# Editing a nanobody against a Ferrimicrobium ATP-binding protein

Target, an ATP-binding protein from Ferrimicrobium (possibly one domain of it): MEIRIGLGDAMREIEVEMDEGTDQAKVIDEFSKAQAAKESLWWLTDRKGKKVGVPVDKILFIEVGPNKEQRKVGFSA

Starting nanobody: QVQLQESGGGLVQPGGSLRLSCAASGDISGSYALGWYRQSPGKQRELVATIFRDGVTGHVYSVKGRFTISRENAKNAWYLQMNSLKPEDTGVYYCHALLSPYRESWGQGTQVTVSS

The site combines a target helix, bearing Ile28, Phe31, Ser32 and Gln35, with a target strand running from Leu60 to Val64. The nanobody's second binding loop, CDR2, pairs with that strand through backbone hydrogen bonds and rests side chains against the helix. Numbering is sequential along each chain and follows no antibody scheme.

All structures and outcomes here are computed rather than measured, each effect coming from a comparison of predicted interfaces. Every variant is made from, and compared with, the parent sequence, meaning the best design so far. Residues belong to the nanobody unless marked as the target's.

## The loops around the target helix

What is the effect of glutamate in place of Asp54, in CDR2?

Result: The edit is predicted to be beneficial and is kept. Either acid lies against target Gln35, while Thr50 gains a contact with target Ile28. The longer side chain may let the loop settle differently.

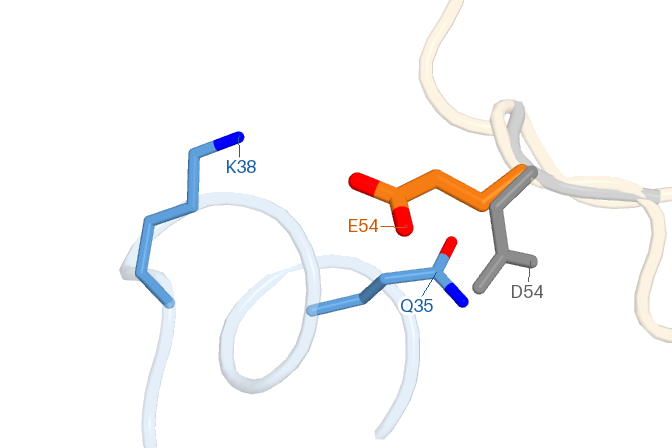
Glutamate (orange) in place of Asp54 (gray), with target Gln35 and Lys38 (blue). The close-ups each come from a single predicted structure, whose polar contacts are dashed; the discussion ignores those that don't recur across predictions.

What follows from arginine in place of both Ser100 and Pro101, in CDR3?

Result: Predicted binding is improved, and both edits join the parent sequence. Pro101 only grazed target Lys33, and neither arginine holds a steady contact. Tyr102 now meets target Lys33, while Tyr32 leaves target Ser32 and Tyr61 leaves target Glu2. These shifts do not clearly explain the gain.

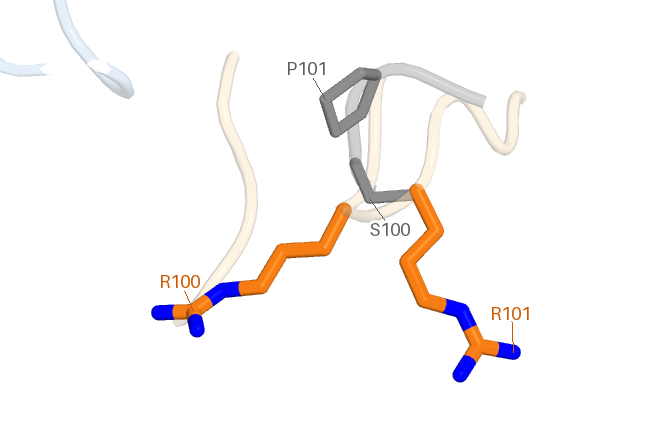
Arginine in place of Ser100 and Pro101, with the old binder laid onto the new pose and no target residue near enough to draw.

How does a variant fare with phenylalanine in place of both Tyr32, in CDR1, and Arg53, in CDR2?

Result: The pair is predicted to be deleterious and is dropped. Phe32 keeps the contact with target Ala36 and adds target Ser32, and position 53 retains its backbone hydrogen bond to target Gln35. The contacts leave the decline unexplained.

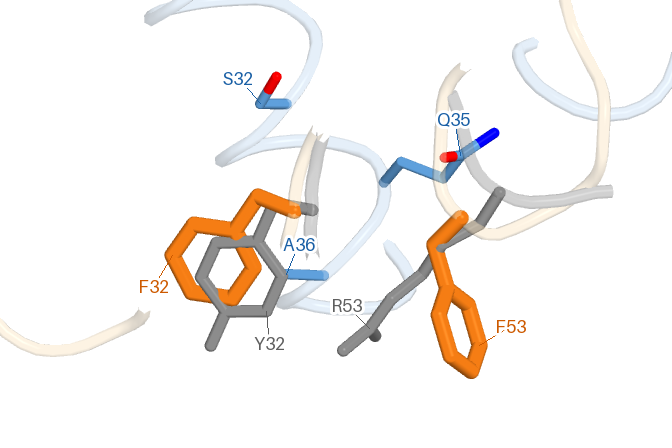
Phenylalanine in place of Tyr32 and Arg53, beside target Ser32, Gln35 and Ala36.

## CDR2 between helix and strand

What happens with leucine in place of Val56 and lysine in place of Thr57?

Result: Predicted binding is greatly reduced, and the parent sequence stands. Val56 sat against target Phe31 and Ile59, and Thr57 paired with the backbone of target Leu60 and Ile62. The variant cannot be placed reliably. Both original residues are beta-branched, which may help keep this segment extended.

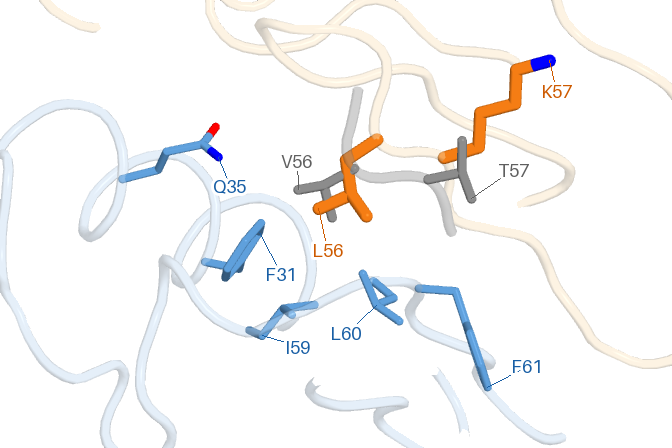
Leucine in place of Val56 and lysine in place of Thr57, near target Phe31, Ile59 and Leu60.

What about tryptophan in place of Val56 and methionine in place of His59?

Result: This variant is predicted to be strongly deleterious and is discarded. His59 paired with the backbone of target Ile62 and Val64 and hydrogen-bonded to target Glu63. No dependable complex emerges now, possibly because tryptophan overfills valine's space.

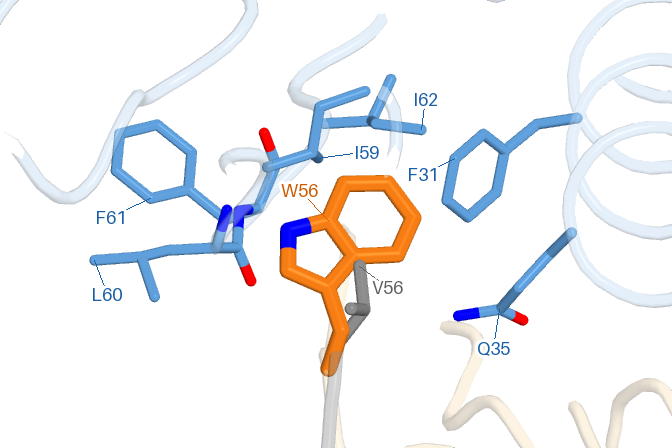
Tryptophan in place of Val56, laid onto the earlier pose beside target Phe31, Ile59 and Ile62.

What comes of isoleucine in place of Phe52, with glutamate in place of Leu98 in CDR3?

Result: Predicted binding is sharply reduced, so neither edit stays. Phe52 covered target Ile28, Phe31, Ser32 and Ile62, while Leu98 brushed target Asp29 and Ser32. The new arrangement is uncertain. Either losing the ring or bringing an acid near target Asp29 could be responsible.

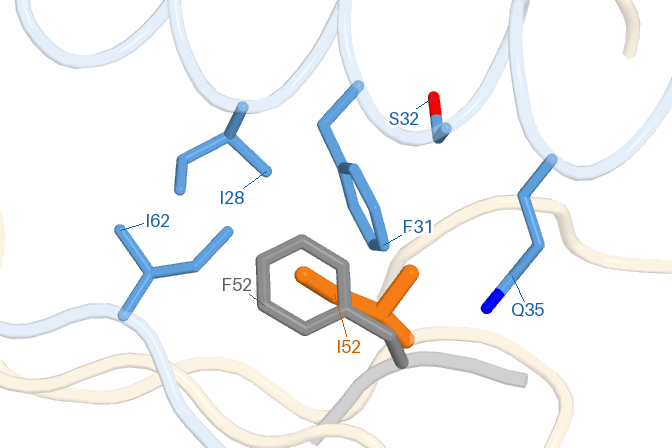
Isoleucine in place of Phe52, among target Ile28, Phe31, Ser32 and Ile62.

What is the outcome of leucine in place of Gly58, with glycine in place of Tyr102 in CDR3?

Result: Predicted binding is greatly improved, and both edits are carried forward. Gly58 scarcely reached target Ile62, whereas leucine nestles against target Ile62 and Val64. Val56 also gains target Phe61 and Ile62, and Glu54 regains target Gln35.

Position 102 gives up target Lys33, and backbone hydrogen bonds are lost from Leu47, Arg53 and Thr57 to target Gln24, Gln35 and Leu60, respectively. Added hydrophobic burial plausibly outweighs these losses, though the variant does not separate its edits.

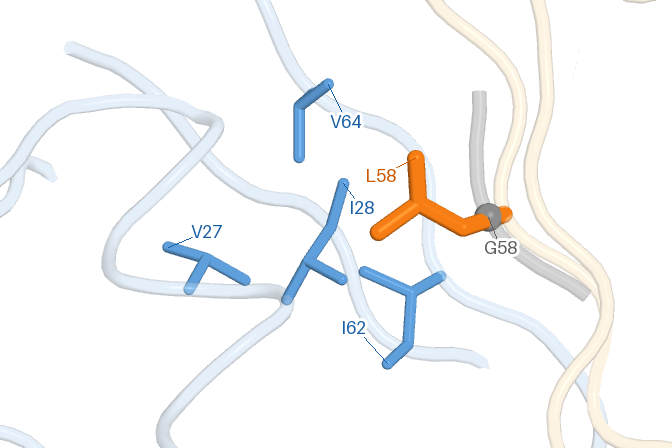
Leucine in place of Gly58, facing target Val27, Ile28, Ile62 and Val64.

How do methionine in place of Leu58 and lysine in place of His59 perform?

Result: They are predicted to be deleterious and are not kept. Methionine retains leucine's contacts and adds target Val27 and Ile28, while lysine preserves the backbone pairing with target Ile62 and Val64. Broader contact need not mean a better fit, and the cause here is unclear.

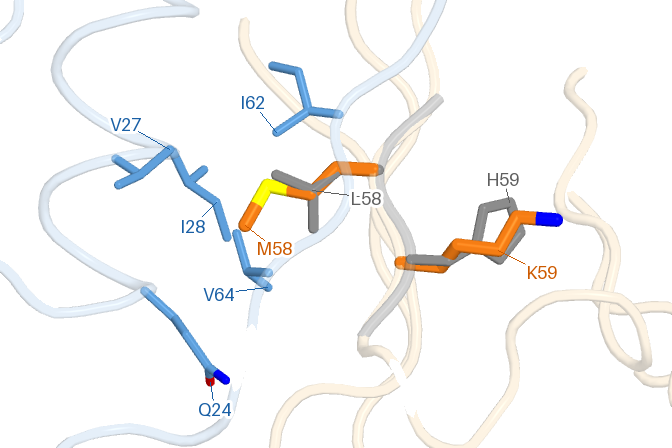
Methionine in place of Leu58 and lysine in place of His59, with target Val27, Ile28, Ile62 and Val64.

What do tyrosine in place of Phe52 and phenylalanine in place of Leu58 do?

Result: Predicted binding is much reduced, and the variant is set aside. Phe52 lay on the target helix and Leu58 on the adjacent strand, but their replacements yield no trustworthy placement. Enlarging both may crowd the interface.

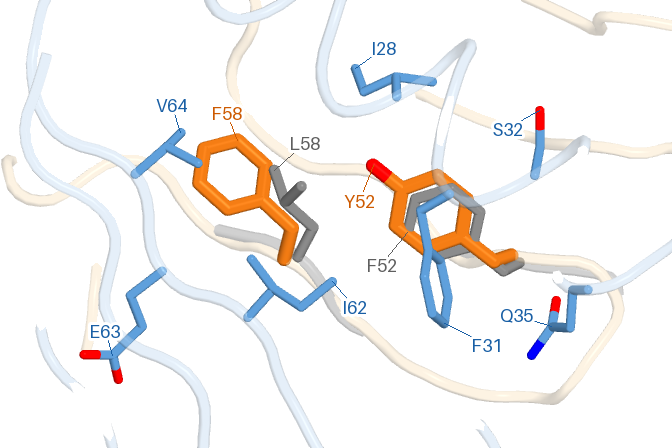
Tyrosine in place of Phe52 and phenylalanine in place of Leu58, laid onto the earlier pose near target Ile28, Phe31, Ile62 and Val64.

What does tyrosine in place of Phe52 do alone?

Result: This single edit is predicted to be strongly deleterious and is rejected. Phenylalanine met target Ile28, Phe31 and Ser32, and one added hydroxyl leaves the complex unresolved. This largely nonpolar patch probably lacks room or a hydrogen-bond partner for it.

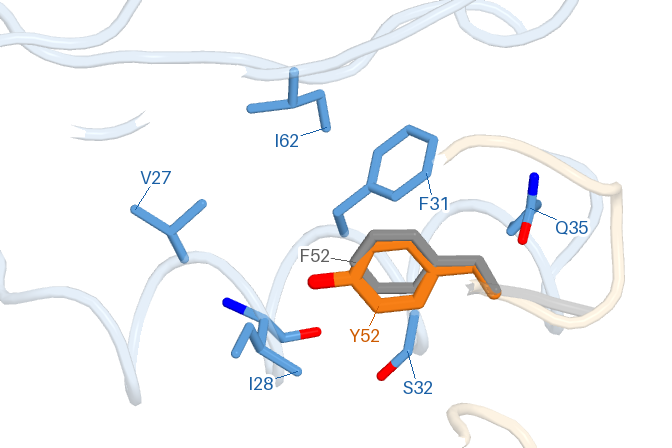
Tyrosine in place of Phe52, laid onto the earlier pose against target Ile28, Phe31 and Ser32.

And aspartate in place of Leu58?

Result: Predicted binding is severely reduced, so leucine stays. Its packing against target Ile62 and Val64 gives way to an uncertain complex. Burying a charge among those hydrophobic side chains is likely to be costly.

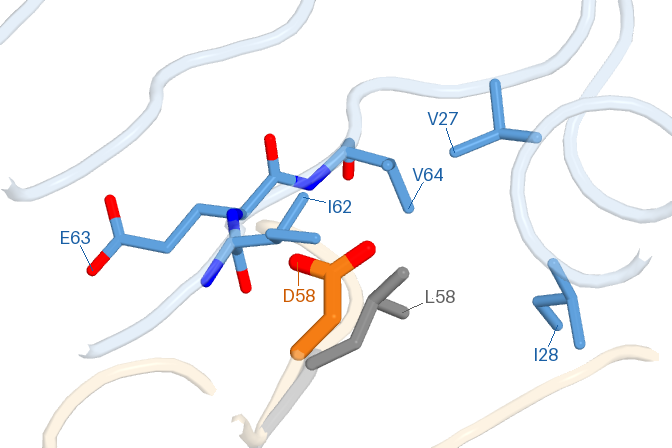
Aspartate in place of Leu58, laid onto the earlier pose by target Ile62, Glu63 and Val64.

What is the effect of glycine in place of Val56 and valine in place of Thr57?

Result: The pair is predicted to be highly deleterious and is dropped. Val56 touched target Phe31, Ile59, Phe61 and Ile62, and Thr57 bonded to the backbone of target Ile62. The variant has no reliable docking position. Glycine may cost both packing and rigidity, although the edit at 57 could contribute.

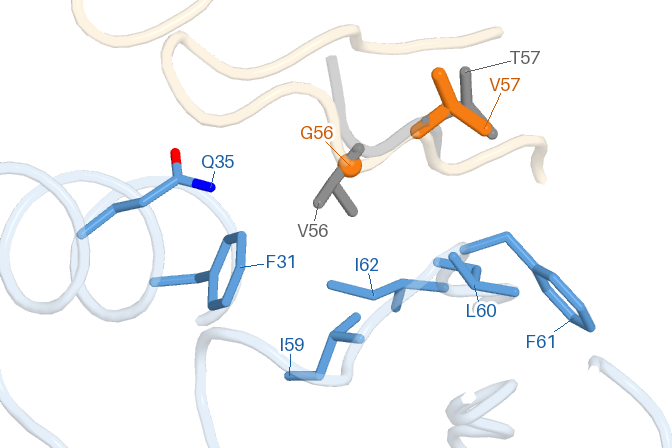
Glycine in place of Val56 and valine in place of Thr57, laid onto the earlier pose near target Phe31, Ile59 and Ile62.

What happens with glutamine in place of Arg53 and tyrosine in place of Val56?

Result: Predicted binding is greatly reduced, leaving the parent sequence as it is. Arg53 rested on target Ala36 and Val56 bridged helix and strand, but the new contacts cannot be assigned. Tyrosine may be too bulky for valine's niche.

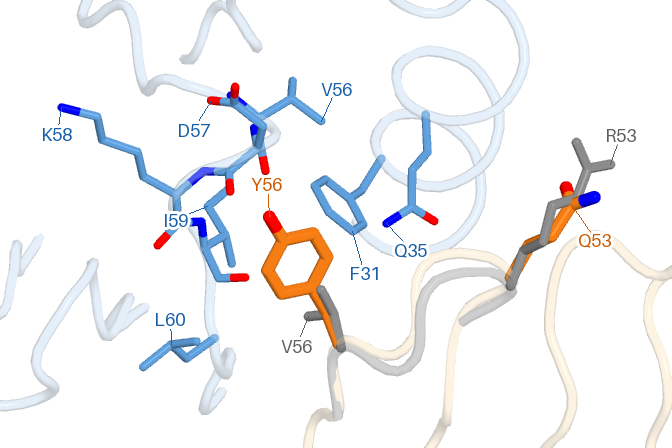
Glutamine in place of Arg53 and tyrosine in place of Val56, near target Phe31, Gln35 and Ile59.

## The helix face and its rim

How does a variant fare with leucine in place of Phe52 and serine in place of Glu54?

Result: It is predicted to be strongly deleterious and is discarded. Phe52 spanned target Ile28, Phe31 and Ser32, with Glu54 on target Gln35, and no convincing complex remains. Leucine may be unable to reproduce the ring's flat surface, though serine's share is unknown.

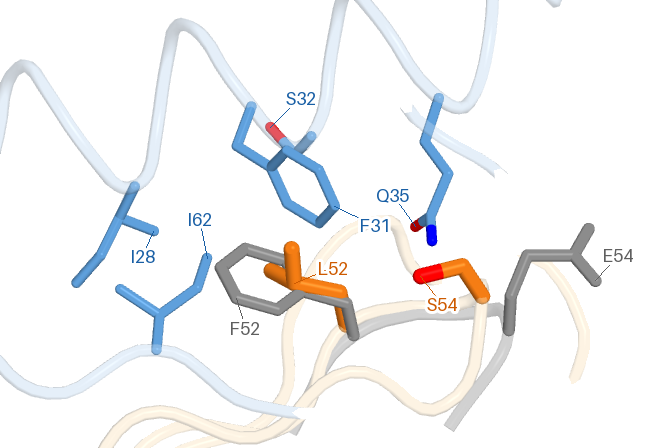
Leucine in place of Phe52 and serine in place of Glu54, with target Ile28, Phe31, Ser32 and Gln35.

What follows from leucine in place of both Tyr32 and Arg53?

Result: The edits are predicted to be neutral and are not adopted. Leu32 only skims target Ser32 and Ala36, where tyrosine packed. Position 53 trades contact with target Ala36 for a backbone hydrogen bond to target Gln35. This rim appears to allow some variation.

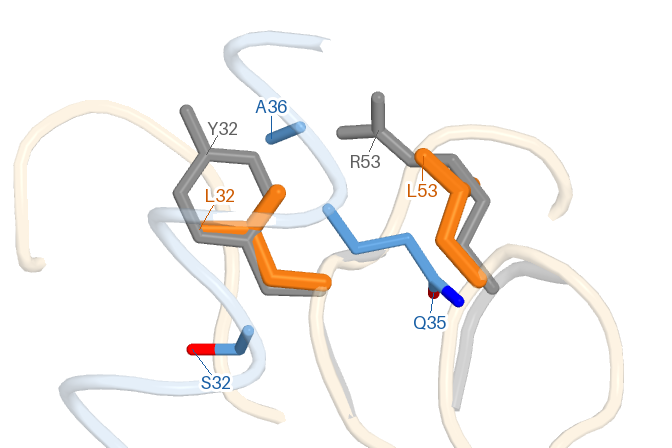
Leucine in place of Tyr32 and Arg53, beside target Ser32, Gln35 and Ala36.

What comes of glycine in place of Glu54 and tyrosine in place of Gly102?

Result: Predicted binding is essentially unchanged, and the parent sequence is retained. Position 54 loses target Gln35 and Val56 loses target Phe61, while Tyr102 recovers target Lys33 and the Arg53 backbone bonds to target Gln35. Unless the edits cancel, this suggests that Leu58 drove the large gain it shared with Gly102.

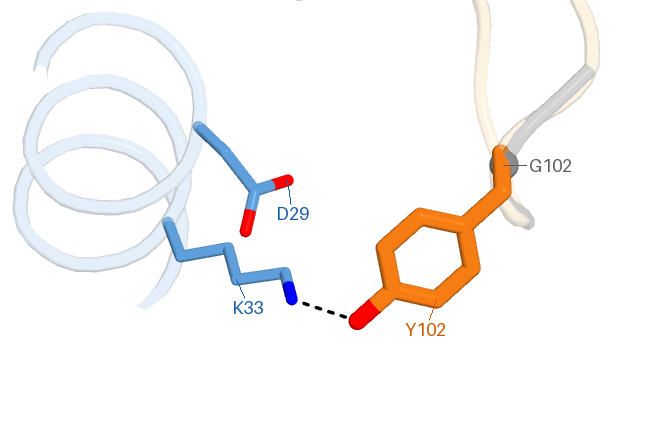
Tyrosine in place of Gly102, near target Asp29 and Lys33.

What about isoleucine in place of both Phe52 and Val56?

Result: Predicted binding is sharply reduced, and neither edit is kept. Both original side chains leaned on target Phe31, whereas the variant cannot be positioned with confidence. Because isoleucine is also hydrophobic, shape seems to matter at one or both positions.

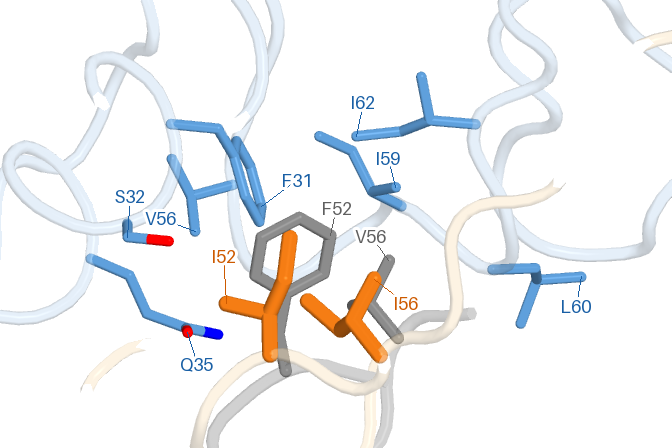
Isoleucine in place of Phe52 and Val56, around target Phe31, Ser32, Ile59 and Ile62.

What do phenylalanine in place of Tyr32 and tryptophan in place of Leu58 do?

Result: Together they are predicted to be highly deleterious and are rejected. Tyr32 met target Ser32 and Ala36, and Leu58 met target Ile62 and Val64, but the new complex is ill-defined. An earlier variant with Phe32 kept its placement, so tryptophan's bulk is the likelier cause.

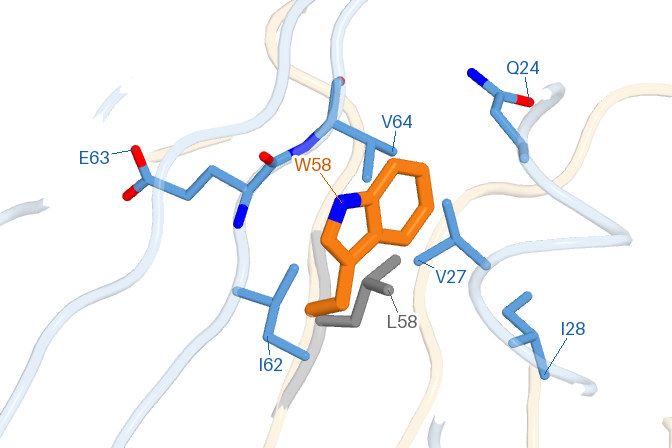
Tryptophan in place of Leu58, laid onto the earlier pose among target Val27, Ile28, Ile62 and Val64.

## The whole interface

The best design overall: QVQLQESGGGLVQPGGSLRLSCAASGDISGSYALGWYRQSPGKQRELVATIFREGVTLHVYSVKGRFTISRENAKNAWYLQMNSLKPEDTGVYYCHALLRRGRESWGQGTQVTVSS

It carries Glu54, Leu58, Arg100, Arg101 and Gly102, and its predicted binding is greatly improved over the start, with a confidently modelled interface.

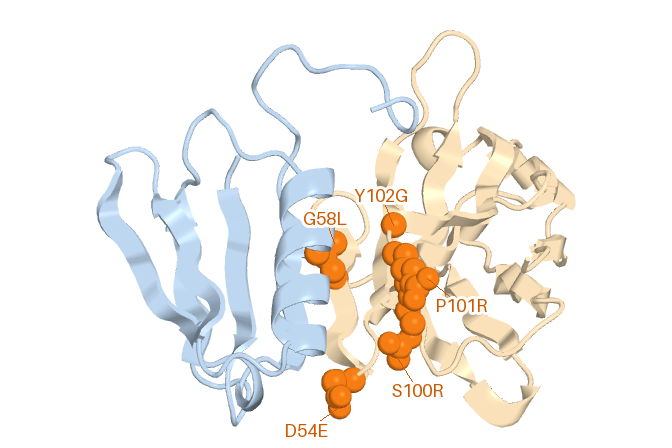
The final complex, with the target pale blue, the binder pale orange and side chains that differ from the start as orange spheres.

The predictions favor a binder that pairs with the target strand and fits hydrophobic side chains between that strand and the helix. The backbones of Thr57, His59 and Tyr61 supply the pairing along target Ile62 and Val64. From the framework, Leu47 rests on target Gln24 and Ile28, and Lys64 forms a salt bridge with target Glu63.

At the center, they favor phenylalanine at 52 against target Ile28 and Phe31, compact valine at 56 beside target Phe31 and Ile59, and medium-sized aliphatic leucine at 58 on target Ile62 and Val64. Positions 32, 53, 54 and 102 appear more forgiving, though phenylalanine at both 32 and 53 is disfavored.

The clearest things to avoid are tyrosine at 52 and aspartate at 58, each tested alone. Aliphatic residues at 52, larger residues or glycine at 56, and aromatic rings at 58 also look unfavorable, although that evidence comes only from paired edits.